Student: What is the target, and where does the binder sit?

Tutor: It is a helix-turn-helix transcriptional regulator from Oceanospirillales, possibly just one domain. A nanobody is modelled against a mostly helical patch and its neighbouring loops. All structures and outcomes here are computed, with each interface scored from a prediction rather than measured.

Student: The target sequence is: MQFSVFIQKHGDDEVAAMLGVKKRTVSSWRRMERAPTPEQAYNIIEKTQQVVDWQGIYQPYVTYRKRQKSKKQSMLTQHNTQQTTNKH

The starting nanobody, numbered sequentially rather than by an antibody scheme, is: EVQLVESGGGLVQAGESLRLSCAASGSLGIILYMGWYRQPPGKQREGVAAIYADGDTKYAESVKGRFAISKANAKNTVYLQMNSLRPEDTAVYYCKVLDAYASYWGQGTQVTVSS

What touches what?

Tutor: The binder's CDR1 packs against target Phe6, Met18, Thr48, Gln49 and Val51. CDR2 meets Met18, Lys47 and Gln49, while CDR3 reaches Met1, Lys9, His10, Glu14, Met18 and Val51. Each mutant is compared with the parent sequence, the best design so far.

Student: What does Y52Q+L98F do?

Tutor: It gives a predicted loss. In CDR2, Gln52 trades tyrosine's packing on target Met18 for hydrogen bonds to that residue's backbone and Lys47. In CDR3, Phe98 adds target Phe6 to leucine's contacts. Extra contacts evidently need not help.

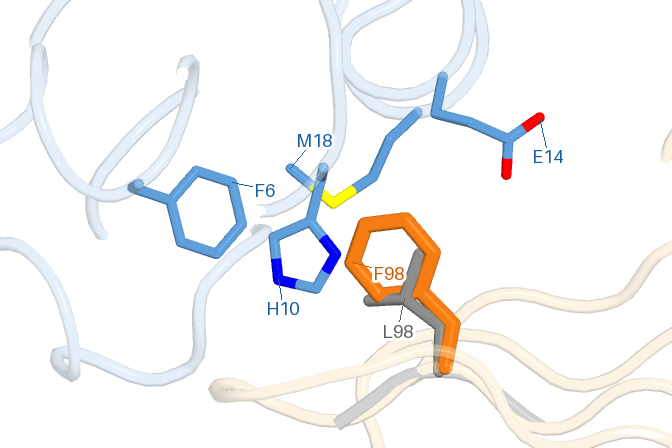
L98F beside target Phe6, His10, Glu14 and Met18, with the old side chain gray, the new one orange and target residues blue. These views use one predicted model apiece and draw its polar contacts as dashes; the discussion ignores those that don't recur across predictions.

Student: And I30V+D54W?

Tutor: The score is essentially unchanged. Val30 in CDR1 still touches target Gln49 and Val51. Trp54 packs on target Met18 and Lys47, perhaps offsetting the lost salt bridges from binder Asp54 and Asp56 to Lys47.

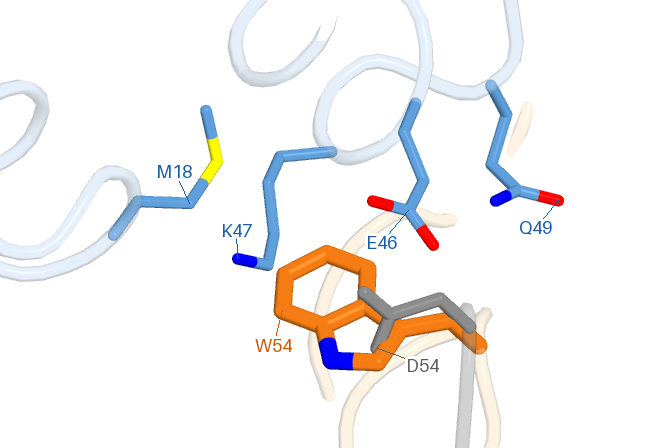
D54W with target Met18, Glu46, Lys47 and Gln49.

Student: What about A53L?

Tutor: A large predicted loss. Binder Ala53 rests against target Gln49, and with leucine the nanobody has no reliable placement. There may be room for little beyond a methyl group.

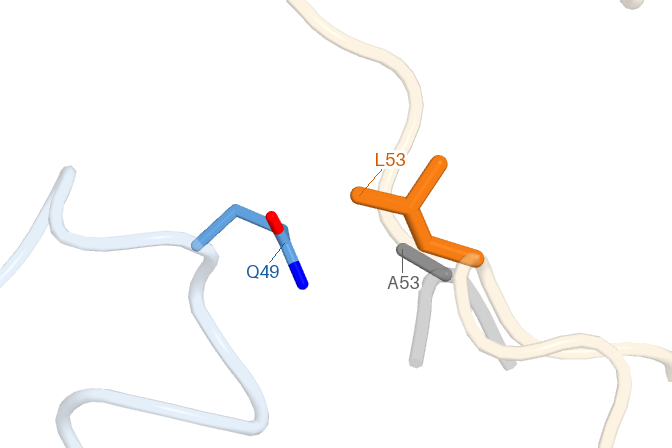
A53L beside target Gln49.

Student: How does K58Y fare?

Tutor: It is inferior by the score. Lys58 in CDR2 grazes target Ala17, while tyrosine makes no lasting contact. Binder Tyr52 gains a hydrogen bond to Ala17's backbone, so the contacts leave the loss unexplained.

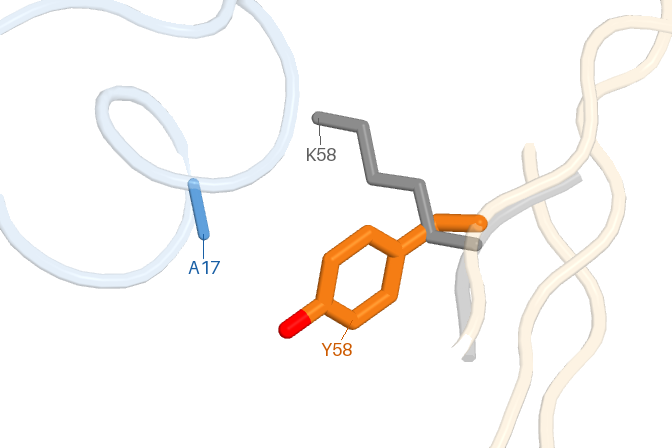
K58Y near target Ala17.

Student: And A53F+D99H?

Tutor: The predicted loss is large. Ala53 packs on target Gln49 and Asp99's backbone bonds to target His10, but the mutant has no trustworthy pose. Crowding at 53 would fit the leucine result, though His99 may contribute.

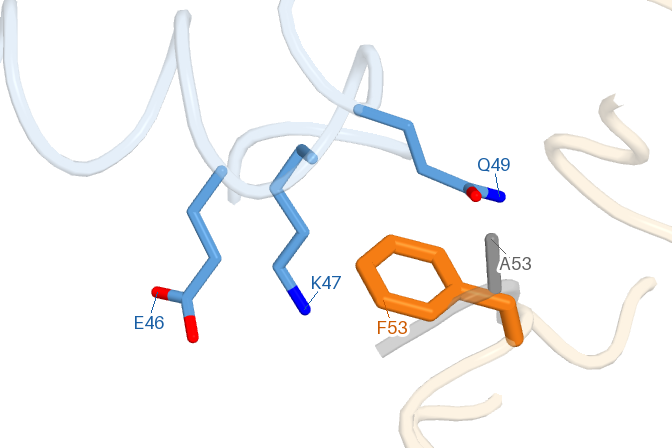
A53F with target Glu46, Lys47 and Gln49.

Student: What happens with Y52W+D54L?

Tutor: It scores about level. Trp52 keeps the packing on target Met18, bonds to its backbone and reaches Lys47. Leu54 gives up a salt bridge to pack on target Glu46 and Gln49, possibly relieving repulsion between Asp54 and Glu46.

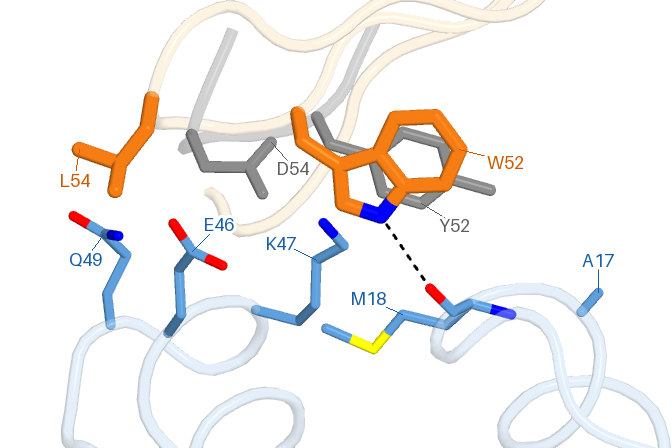
Y52W+D54L with target Ala17, Met18, Glu46, Lys47 and Gln49.

Student: And L32I+Y52N?

Tutor: Far inferior by the score. Leu32 in CDR1 nestles among target Phe6, Met18, Thr48 and Gln49, and Tyr52 also covers Met18. With both replaced, the pose becomes uncertain, and either swap could be responsible.

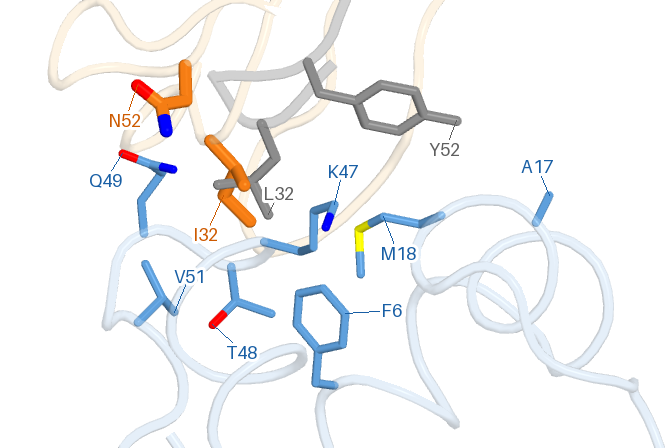
L32I+Y52N with target Phe6, Met18, Thr48 and Gln49.

Student: What does Y52F do?

Tutor: It makes little predicted difference. Phe52 still packs on target Met18 and adds Lys47, although binder Leu98 loses touch with Met18. The hydroxyl appears dispensable here.

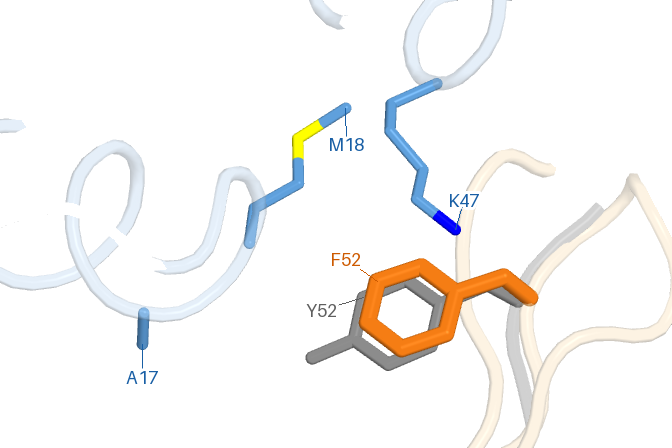
Y52F with target Ala17, Met18 and Lys47.

Student: How about A100H?

Tutor: That is a predicted loss. His100 in CDR3 keeps alanine's backbone bond to target His10 and its packing on Val51. However, binder Asp54, Leu98 and Tyr101 lose packing, suggesting that the bulkier ring shifts the nanobody.

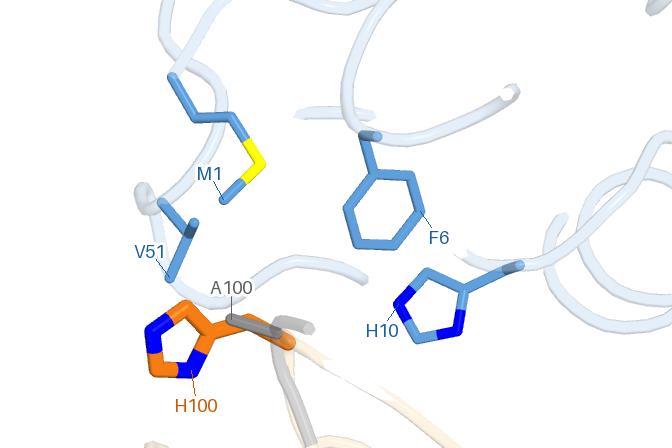
A100H with target Met1, Phe6, His10 and Val51.

Student: And D54S+Y101L?

Tutor: The pair is inferior by the score. Neither Ser54 nor binder Asp56 now forms a salt bridge with target Lys47. Leu101 in CDR3 keeps target Lys9 but loses Met1. Serine may be too small to compensate through packing.

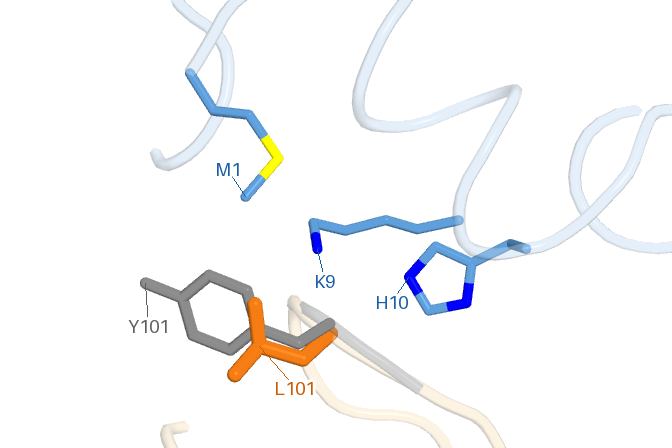
Y101L with target Met1, Lys9 and His10.

Student: What about L32V?

Tutor: A large predicted loss follows. Leucine's packing around target Phe6 and Met18 gives way to no dependable pose. The shorter, beta-branched valine probably cannot fill that space.

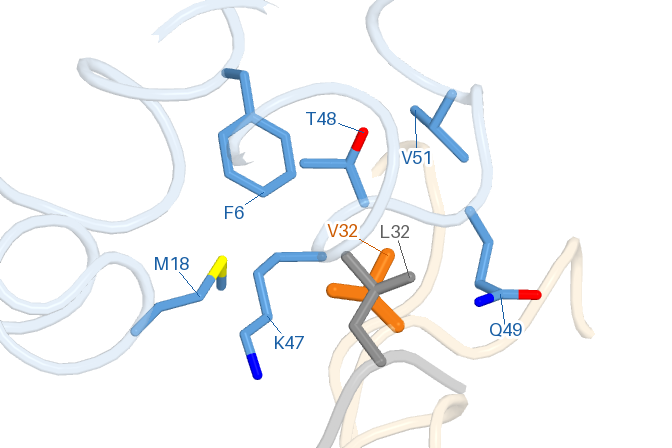
L32V with target Phe6, Met18, Thr48 and Gln49.

Student: And Y52L+A102E?

Tutor: This is far inferior by the score, with no convincing placement. It removes the ring from target Met18 and adds charge in CDR3, where Ala102 only brushes target His10. Their effects cannot be separated.

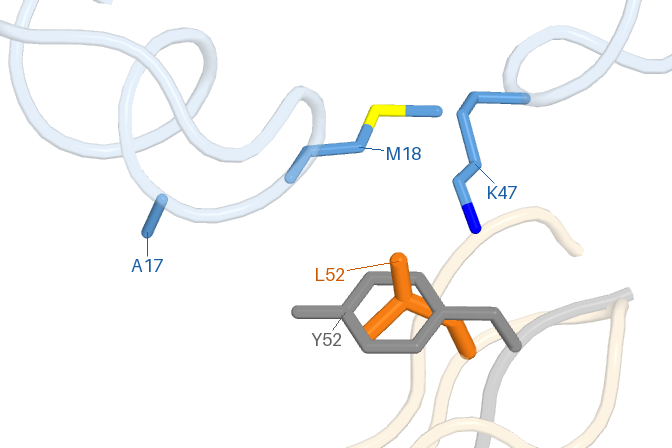
Y52L with target Ala17, Met18 and Lys47.

Student: How does L98G+Y101Q do?

Tutor: It brings a predicted gain and becomes the parent sequence. Gly98 abandons leucine's packing on target His10, Glu14 and Met18, and Gln101 only skims Met1, Lys9 and His10. Meanwhile, binder Tyr33 in CDR1 gains packing on His10 and Glu14 and a hydrogen bond to His10. Removing leucine may make room for it, though neither swap appears alone.

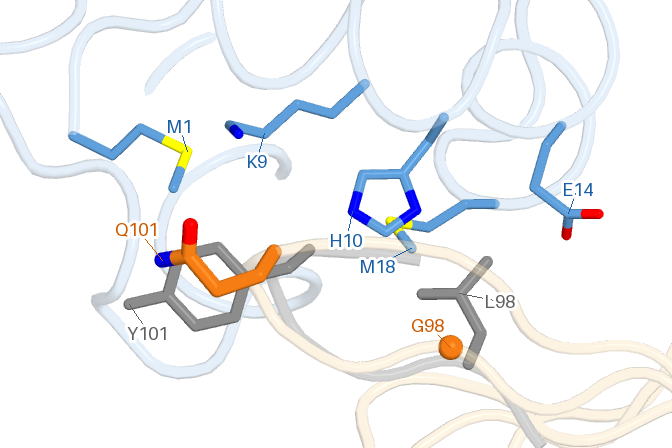
L98G+Y101Q with target Met1, Lys9, His10, Glu14 and Met18.

Student: What about Y52R+D54E?

Tutor: The predicted loss is large. Tyr52's packing on target Met18 and Asp54's salt bridge to Lys47 give way to an uncertain pose. Arginine may suit methionine poorly, or the longer acid may fit badly.

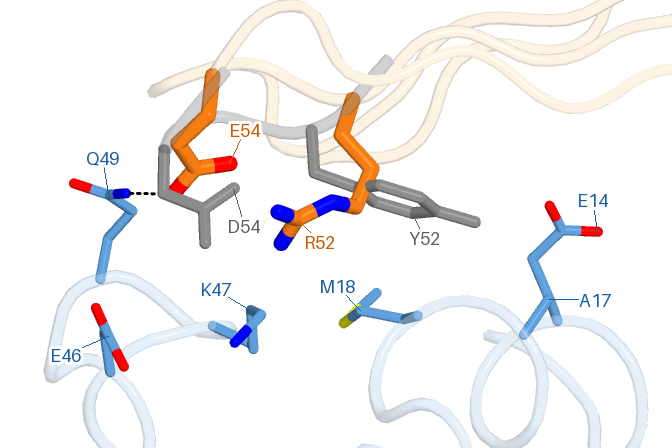
Y52R+D54E with target Met18, Glu46 and Lys47.

Student: And Y33K?

Tutor: By the score, it is far inferior. Lys33 forms a salt bridge with target Glu14 but loses tyrosine's bond to His10 and its packing on His10, Glu14 and Met18. A charge pair apparently cannot replace that broad ring.

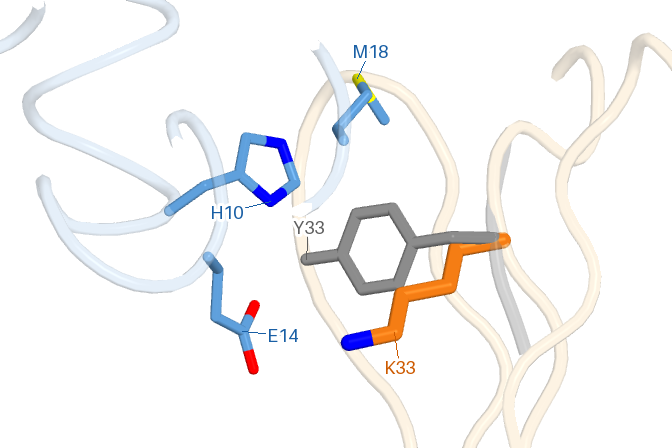
Y33K with target His10, Glu14 and Met18.

Student: What does A100H do in this parent sequence?

Tutor: Here it gives a large predicted loss. His100 packs on target Met1 and Val51 but loses the backbone bond to His10. Both backgrounds favor alanine, plausibly because it lets the loop sit close.

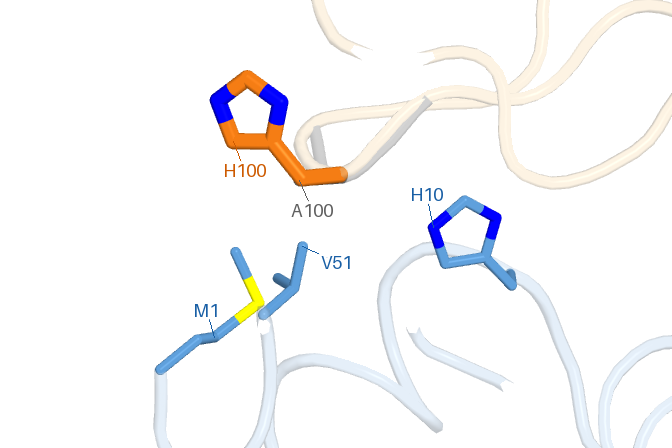
A100H with target Met1, His10 and Val51.

Student: And Y52M?

Tutor: It is far inferior by the score. Met52 still touches target Met18 and adds Ala17, but binder Ala53 and Asp54 lose packing on Gln49 and Lys47. An aromatic ring may help hold CDR2 in place, since only aromatic replacements keep the score level.

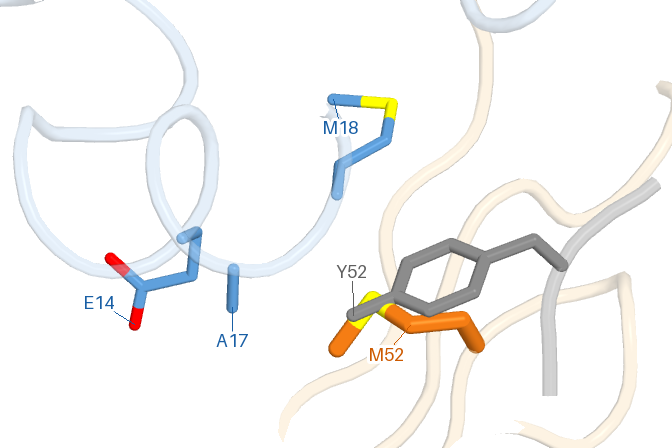
Y52M with target Glu14, Ala17 and Met18.

Student: How does D99E fare?

Tutor: A predicted gain, so it joins the parent sequence. Glu99 keeps the backbone bond to target His10. Binder Leu32 gains packing on Val51, and Gln101's backbone bonds to Lys9. The benefit seems indirect, perhaps through CDR3's shape.

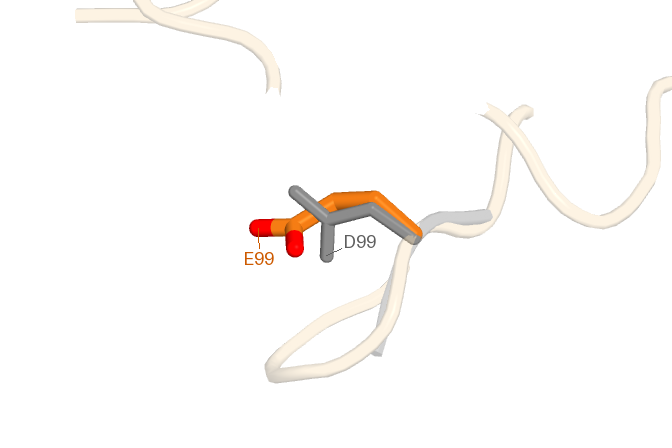
D99E, with no target residue near enough to be drawn.

Student: And I30R+K58S?

Tutor: It is superior by the score and is carried forward. Ile30 has no stable contact by now, whereas Arg30 packs on target Gln49 and bonds to its backbone. Ser58 surrenders the bond Lys58 makes to target Ala17's backbone in this parent, while binder Lys96 gains one to His10's backbone. Arginine's reach may help, but the pair shares the credit.

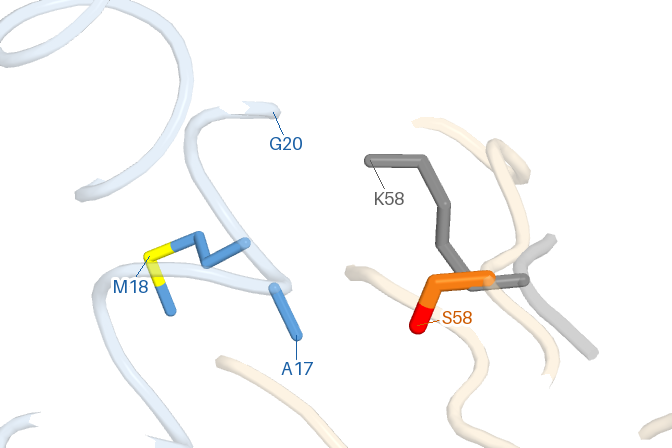
K58S with target Ala17, Met18 and Gly20.

Student: Which design is best overall?

Tutor: The one carrying I30R+K58S+L98G+D99E+Y101Q, which is far superior to the start by the score and has a confidently predicted interface.

Its sequence is: EVQLVESGGGLVQAGESLRLSCAASGSLGRILYMGWYRQPPGKQREGVAAIYADGDTSYAESVKGRFAISKANAKNTVYLQMNSLRPEDTAVYYCKVGEAQASYWGQGTQVTVSS

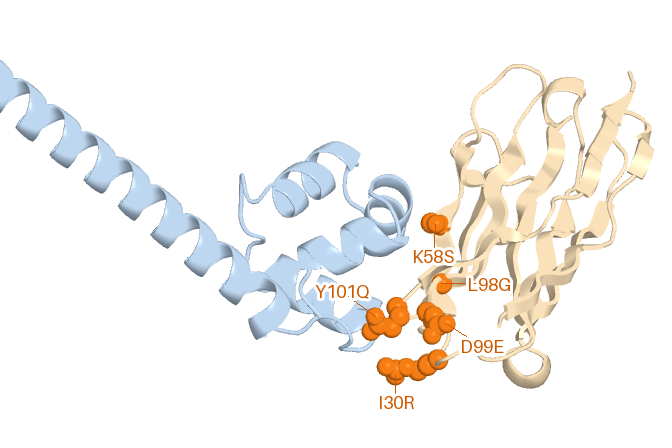
The final complex, with the target pale blue, the binder pale orange and side chains that differ from the start as orange spheres.

Student: So what does this target want from a binder?

Tutor: The predictions favor a core of well-fitted side chains: leucine at 32 against target Phe6, Gln49 and Val51, tyrosine at 33 across His10, Glu14 and Met18, and an aromatic at 52 on Met18. Alanine suits the seemingly tight positions 53 and 100, and CDR3's backbone bonds to target Lys9 and His10.

Around that core, binder Lys96 and framework Tyr37 engage target Glu14, while Asp54 and Asp56 pair with Lys47, though large hydrophobic residues at 54 are tolerated in paired swaps. Glu99 is favored on its own, Gly98 together with Gln101, and Arg30 together with Ser58. The predictions argue against bulk at 53 or 100, shortening Leu32, and giving up the rings at 33 or 52, even for new contacts.